The target was histidinol-phosphate aminotransferase from Enterobacterales, an enzyme of histidine biosynthesis, and the sequence used may represent a single domain. The site comprised one face of a helix, the loop following it and neighbouring strand residues. The binder was a 118-residue nanobody (VHH). All structures and binding effects described here were predicted by computation, and none was measured experimentally.

Target sequence: MDAALASLHDDAFVTYSKKSNDTSRQILLQALDALNLDYLPSEANFVFFKLNTPLAAFQQQMKQAGILVGRAFPPADDWCRISLGTPQEMTFVAHTLKQFRSQKQL

Starting binder sequence: QVQLQESGGGLVQAGGSLRLSCAASGTVYIILRFGWYRQAPGKEREFVATIGRLGSTNYADSVKGRFTISRDNAKNTVYLQMNSLKPEDTAVYYCAVRVFGREIRTYWGQGTQVTVSS

Residues were numbered sequentially along each chain, without an antibody numbering scheme. On the target, Q26, L29, Q30, D33 and A34 lay in the helix, N36 through P41 in the loop, and K50 and W79 in strands. In the starting model, the binder's CDR2 ran along the helix, CDR1 faced the loop, and CDR3 reached both the loop and the strands. A script chose the edits, all of which were in the binder. Each variant was built on and compared with the baseline, meaning the best design up to that point.

The first variant combined L32R in CDR1 with R53W in CDR2. Binder L32 had rested against target D38, while binder R53 had contacted target Y39 and P41 and hydrogen-bonded through its backbone to target D33. This variant was predicted to underperform the baseline by a wide margin. It could not be placed reliably on the target, so its contacts were unknown. Either longer or bulkier side chain may have crowded the target loop, but their effects could not be separated.

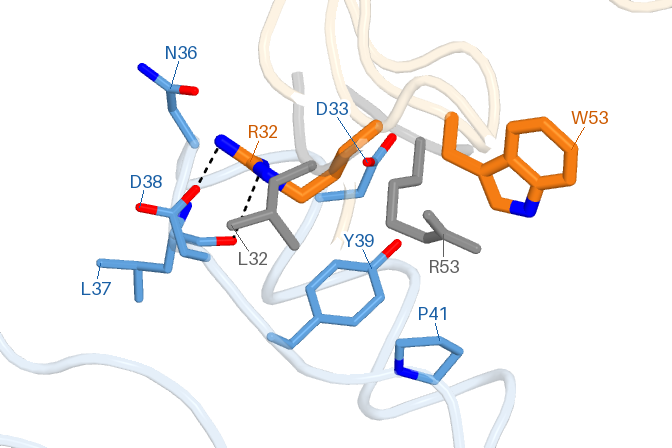
Binder edits L32R and R53W near target D33, D38, Y39 and P41, with old side chains in gray, new ones in orange and target residues in blue. Here and below, any dashes link polar atoms that lie close in one sampled model; a bond that most other predictions lack is treated as absent in the text.

G52H added a side chain in CDR2, where the glycine had only grazed target D33. Predicted target engagement was greatly reduced, and no dependable binding geometry emerged. Glycine takes little space and permits backbone angles that other residues disfavor, so histidine may have obstructed the approach or reshaped CDR2.

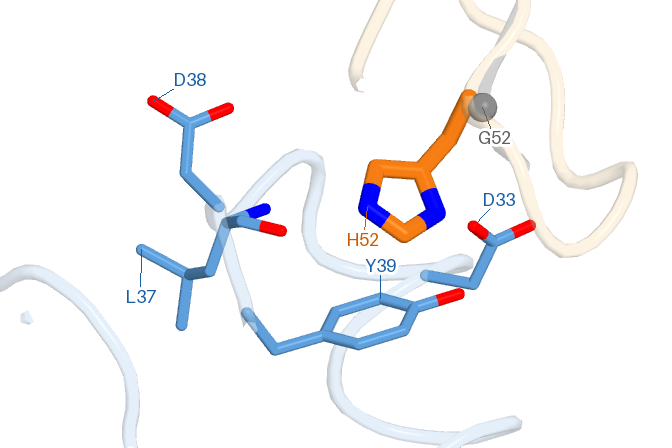
Binder edit G52H, overlaid on the earlier design's pose, near target D33, L37, D38 and Y39.

L54I in CDR2 was paired with R98T in CDR3. Binder L54 had lain against target L29, Q30 and D33, with a backbone hydrogen bond to D33, and binder R98 had formed a salt bridge with target D38. With these edits, the binder was expected to grip the target far less well. Its placement was uncertain. Threonine cannot form a salt bridge, and isoleucine branches closer to the backbone than leucine, so either edit could have been responsible.

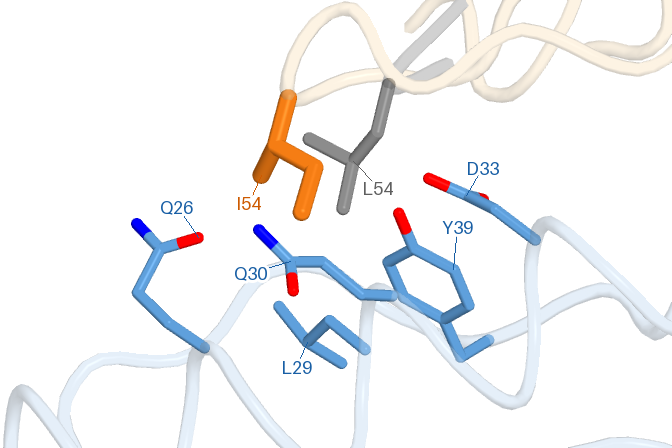
Binder edit L54I beside target Q26, L29, Q30, D33 and Y39.

Another variant joined G52K to I104V. Binder G52 had made marginal contact with target D33, and I104 in CDR3 had touched target D38, K50 and W79. The pair sharply lowered predicted binding, leaving no trustworthy model of the complex. Although lysine could in principle pair with an aspartate, the result agreed with G52H in suggesting little room at binder position 52. The contribution of the shorter valine was unresolved.

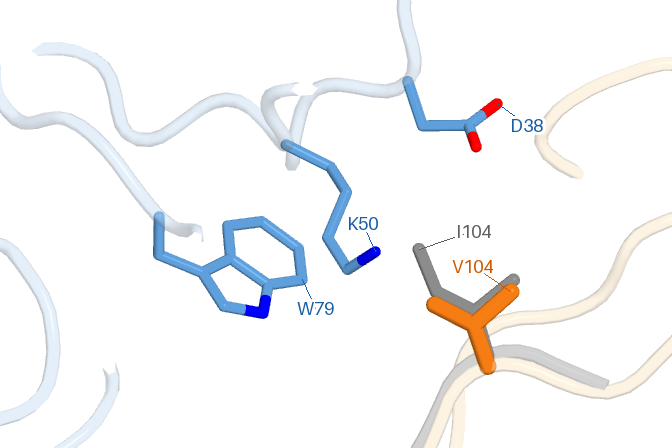
Binder edit I104V, superimposed on the earlier design's pose, with target D38, K50 and W79.

L32R was next combined with R53F, replacing the leucine beside target D38 and the arginine beside target Y39 and P41. Against the baseline, this variant lost heavily on predicted binding. Again, no orientation could be assigned with confidence. A smaller aromatic ring at binder position 53 thus brought no rescue, although the shared L32R edit could have accounted for both results.

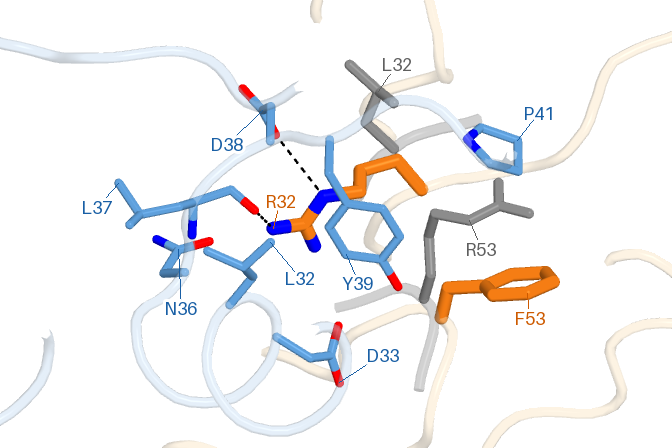
Binder edits L32R and R53F near target D33, N36, L37, D38, Y39 and P41.

L32P and G52A altered the binder residues that had touched target D38 and, lightly, target D33. So edited, the binder was predicted to bind much less strongly, and the models did not establish how it would sit. Proline restricts the backbone and lacks an amide hydrogen, which may have distorted CDR1. Even alanine might have been too large at position 52, but the pairing left that open.

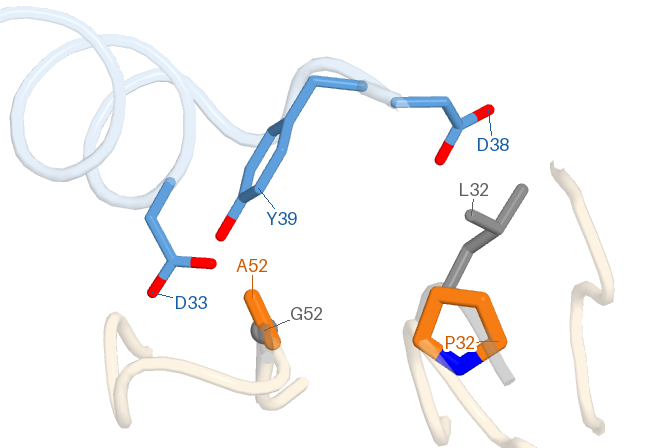
Binder edits L32P and G52A, overlaid on the earlier design's pose, near target D33, D38 and Y39.

I30N and R33Y both lay in CDR1. Binder I30 had contacted target P41. Binder R33 had rested against target N36, hydrogen-bonded to its side chain and backbone, and formed a salt bridge with target D38. The variant fell far short of the baseline in computed binding and had no well-defined docked position. It gave up both a hydrophobic partner for the proline and a positive charge near the aspartate, and either loss may have mattered.

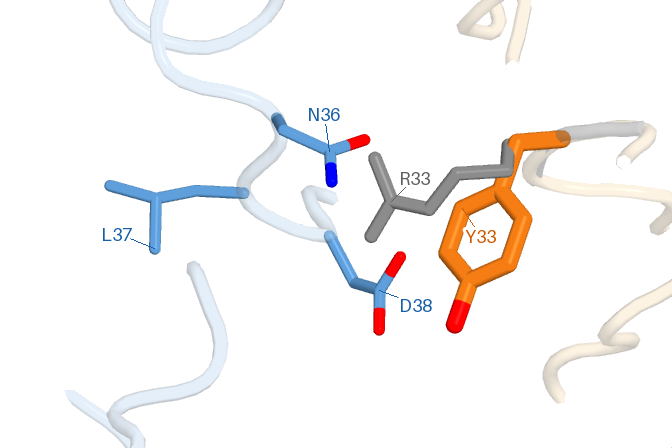
Binder edit R33Y, placed on the earlier design's pose, beside target N36, L37 and D38.

L32M exchanged the leucine next to target D38 for an unbranched side chain. Predicted target engagement improved, and this variant became the baseline. Binder M32 now lay against target Y39. Elsewhere, binder T50 and N58 gained hydrogen bonds to target N36, and binder F100 reached target D38. Binder R33 lost its bond to the N36 side chain, and binder R53 lost contact with Y39. Flexible, sulfur-containing methionine often fits well against aromatic rings, and here it may also have let the surrounding interface settle more favorably.

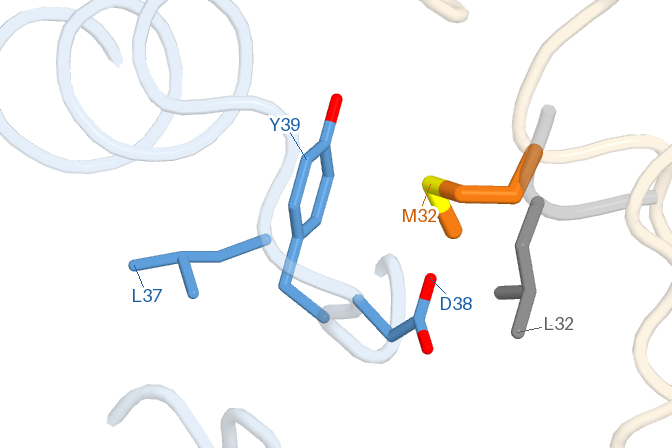
Binder edit L32M with target L37, D38 and Y39.

On this background, L54Y replaced the leucine that lay along target L29, Q30 and D33. The binder's modelled grip became much weaker. Binder Y54 kept the L29 contact and the backbone bond to D33 and reached target Y39, but no longer nestled against Q30 and D33. Binder R33 shifted its hydrogen bond from the backbone of target N36 to the side chain, while binder T50 lost its bond to N36 and binder R53 left target P41. The rigid ring probably fitted the helix less closely than leucine and displaced neighbouring contacts.

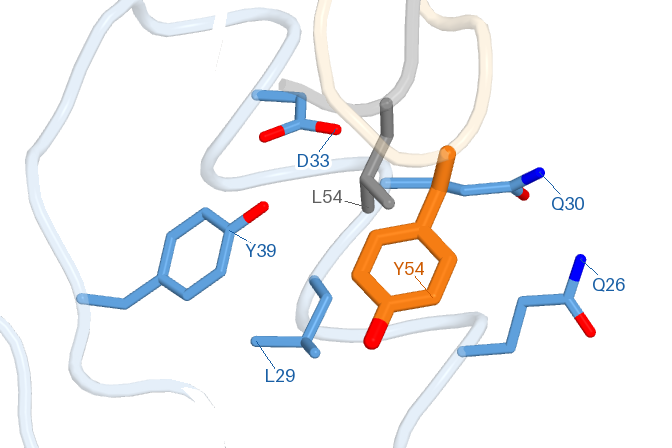
Binder edit L54Y among target Q26, L29, Q30, D33 and Y39.

S56Y in CDR2 was introduced with R98K. Binder S56 had sat against target D33 and A34, hydrogen-bonding to D33 through both backbone and side chain and to the backbone of A34. Binder R98 had contacted target D38 and formed a salt bridge with it. Together, the edits lowered predicted binding severely, and no reliable complex was obtained. Tyrosine was unlikely to fit where the small serine had, while lysine kept the charge but lacked arginine's flat, bidentate head group. Neither explanation was tested alone.

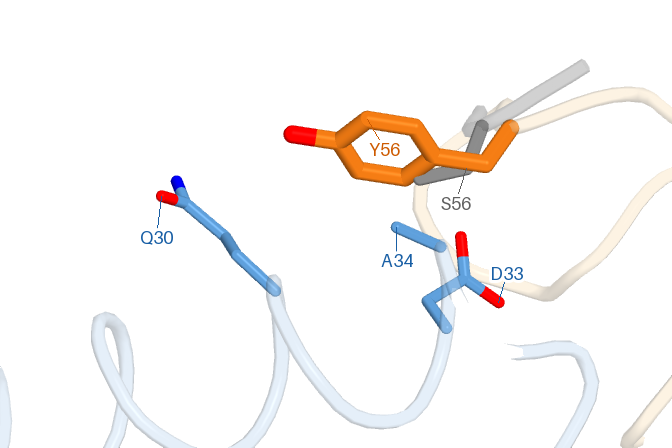
Binder edit S56Y near target Q30, D33 and A34.

R53L was combined with I104V. In the baseline, binder R53 had touched target P41 and made a backbone bond to target D33, and binder I104 had met target D38, K50 and W79. This variant lost decisively to the baseline on expected binding. L53 preserved the arginine's contacts, and V104 retained K50 and W79 but no longer reached D38. So small a change in contacts did not readily explain the size of the drop. Removing a positive charge near an acidic site may have contributed, as may the shorter valine.

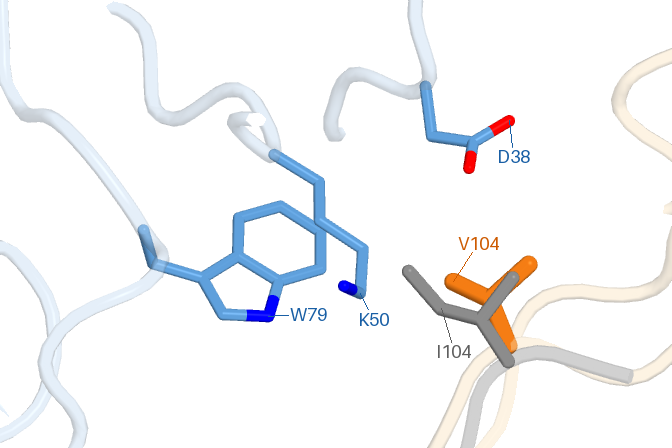
Binder edit I104V, with the old binder overlaid on the new pose, near target D38, K50 and W79.

N58L changed a CDR2 asparagine that had hydrogen-bonded to target N36. With this edit, the binder was predicted to bind less strongly. Binder L58 still touched N36, but its side chain could not form the bond. Binder T50 also lost its bond to N36, and binder R33 gave up the target D38 salt bridge and the N36 backbone bond, turning to the N36 side chain and the target D33 backbone. Binder M32 gained contact with target P41. The amide at position 58 therefore appeared to support a polar network that a nonpolar residue of similar size could not maintain.

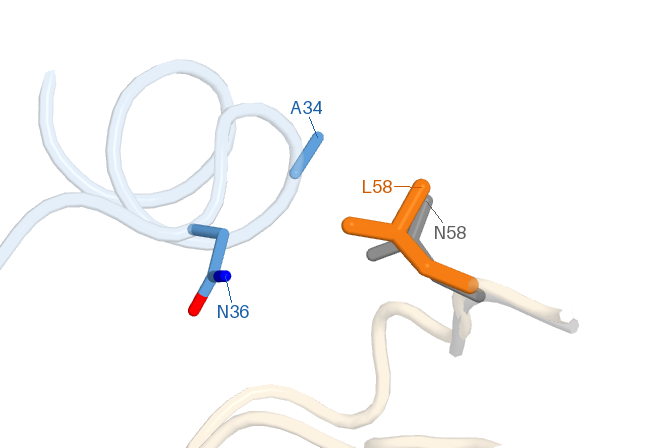
Binder edit N58L beside target A34 and N36.

M32W placed an indole where binder M32 had contacted target Y39. The variant was predicted to underperform the baseline substantially, and its position on the target remained undetermined. Since leucine and methionine had both been accommodated, the likely problem was the width and rigidity of tryptophan.

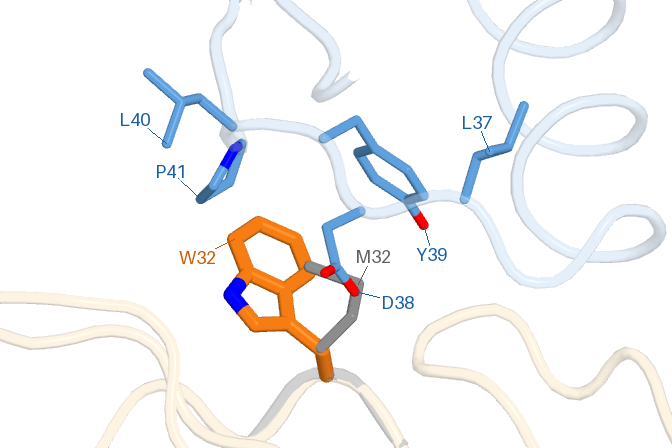
Binder edit M32W alongside target L37, D38, Y39, L40 and P41.

Y29D in CDR1 was paired with F100L in CDR3. Binder Y29 had made no persistent target contact, whereas binder F100 had touched target D38, Y39 and L40 in the baseline. Computed target engagement increased, and both edits were carried forward into a new baseline. Binder D29 also stayed clear of the target, and L100 retained only the D38 contact. The contacts did not explain the gain. A smaller CDR3 side chain may have eased the fit, or position 29 may have influenced the shape of CDR1, but neither edit could be credited individually.

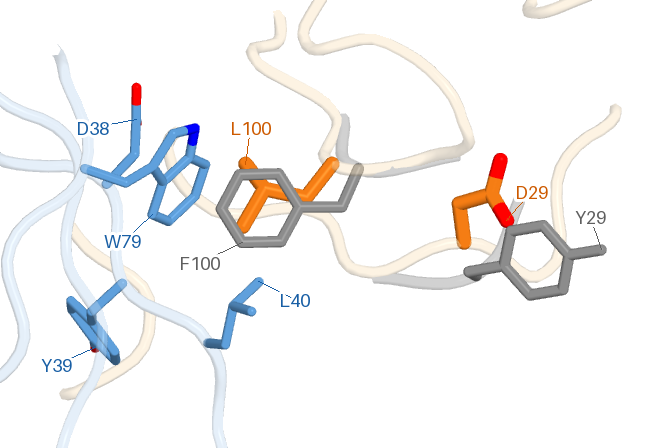
Binder edits F100L and Y29D, shown with target D38, Y39, L40 and W79.

R33G removed the binder side chain that had rested on target N36, hydrogen-bonded to its backbone and formed a salt bridge with target D38. The binder was expected to hold the target far more weakly, and no credible arrangement of the complex was found. This single edit supported a central role for the arginine, probably in bridging these loop residues, although glycine may also have loosened CDR1.

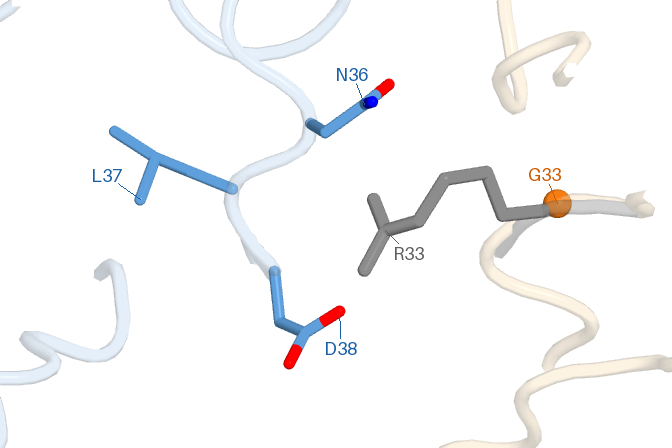
Binder edit R33G, overlaid on the earlier design's pose, near target N36, L37 and D38.

N58Y replaced the asparagine bonded to target N36 with an aromatic residue. It lowered predicted binding markedly, and the binder could not be positioned with confidence. Tyrosine can form hydrogen bonds, but its hydroxyl lies much farther from the backbone than the asparagine amide. Together with N58L, this suggested that the position needed a side chain both compact and polar.

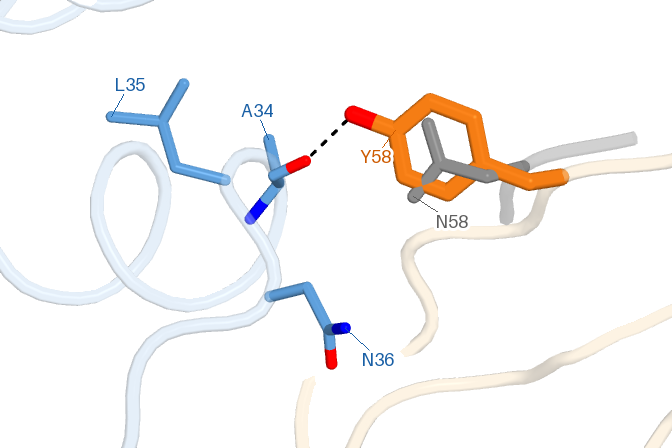
Binder edit N58Y next to target A34, L35 and N36.

D29Y restored the original tyrosine and was combined with M32N. Binder D29 had lacked stable target contacts, while binder M32 in this baseline had lain against target D38 and Y39. The variant trailed the baseline badly in predicted binding. Binder Y29 remained out of contact, and N32 hydrogen-bonded to D38 but no longer touched Y39, which binder R53 now reached. Binder R33 lost its D38 salt bridge and its bond to the target N36 backbone, bonding instead to the N36 side chain and the target D33 backbone. The new hydrogen bond may have come at the expense of better interactions, although an effect of the reversion could not be excluded.

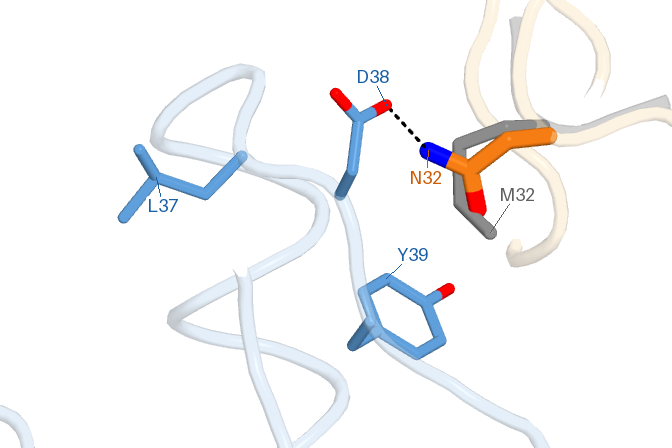
Binder edit M32N with target L37, D38 and Y39.

L54N substituted a polar amide for the leucine that had contacted target L29, Q30, D33 and Y39 and made a backbone bond to D33. So modified, the binder was predicted to bind far less strongly, with no dependable placement. Asparagine is close to leucine in size but poorly suited to covering a partly hydrophobic surface. Considered with L54Y, the result suggested that both nonpolar character and shape mattered here.

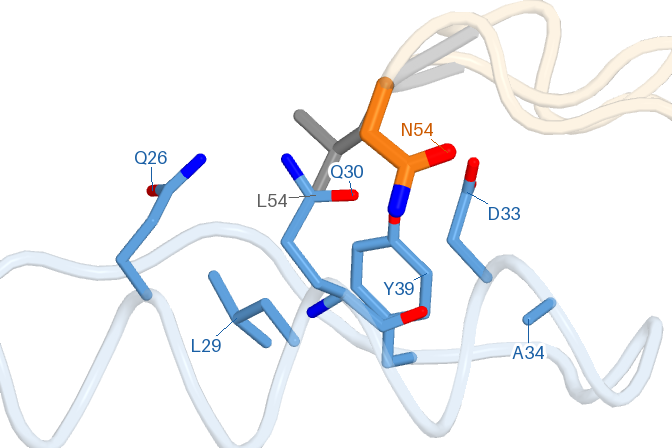
Binder edit L54N, superimposed on the earlier design's pose, near target L29, Q30, D33, A34 and Y39.

The best design overall carried Y29D, L32M and F100L. Its predicted binding was far better than that of the starting binder, and its modelled interface was of moderate confidence.

Final binder sequence: QVQLQESGGGLVQAGGSLRLSCAASGTVDIIMRFGWYRQAPGKEREFVATIGRLGSTNYADSVKGRFTISRDNAKNTVYLQMNSLKPEDTAVYYCAVRVLGREIRTYWGQGTQVTVSS

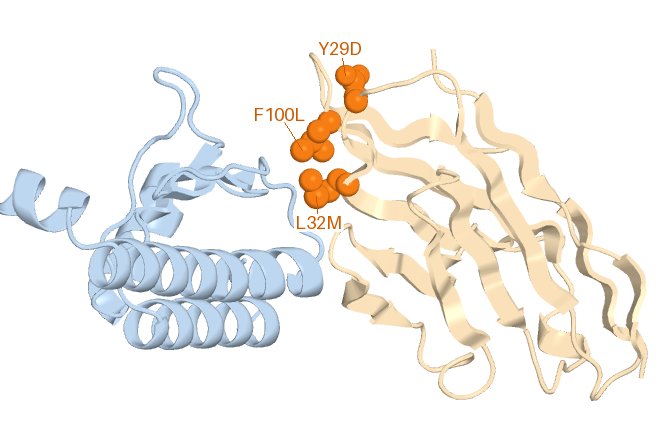
The whole final complex, with the target in pale blue, the binder in pale orange and the side chains that differ from the start as orange spheres.

Overall, the predictions favored a binder that engaged both of the target's aspartates while fitting closely around them. On the helix, target D33 accepted hydrogen bonds from the backbone of binder residues 53 to 56 and from the small hydroxyl side chain of S56. Binder L54 covered the adjacent surface at target L29, Q30 and Y39, and glycine was the only residue to fare well at binder position 52. On the loop, target D38 was met by the positive charges of binder R33 and R98, and target N36 by R33 and the compact amide of binder N58. Flexible, nonpolar methionine was preferred at binder position 32, against target D38 and Y39.

Around this core, binder I30 and R53 covered target P41, L100 touched target D38, and I104 spanned target D38, K50 and W79. These positions, like S56 and R98, were edited only in pairs, so their individual requirements remained less certain, as did the value of binder D29. The predictions argued against large rings at binder positions 32, 52, 54 and 58, a polar residue at 54, a nonpolar one at 58, and removal of the arginine at 33. They favored preserving the polar network around target D33, N36 and D38 and refining the fit beside it with modestly sized aliphatic side chains.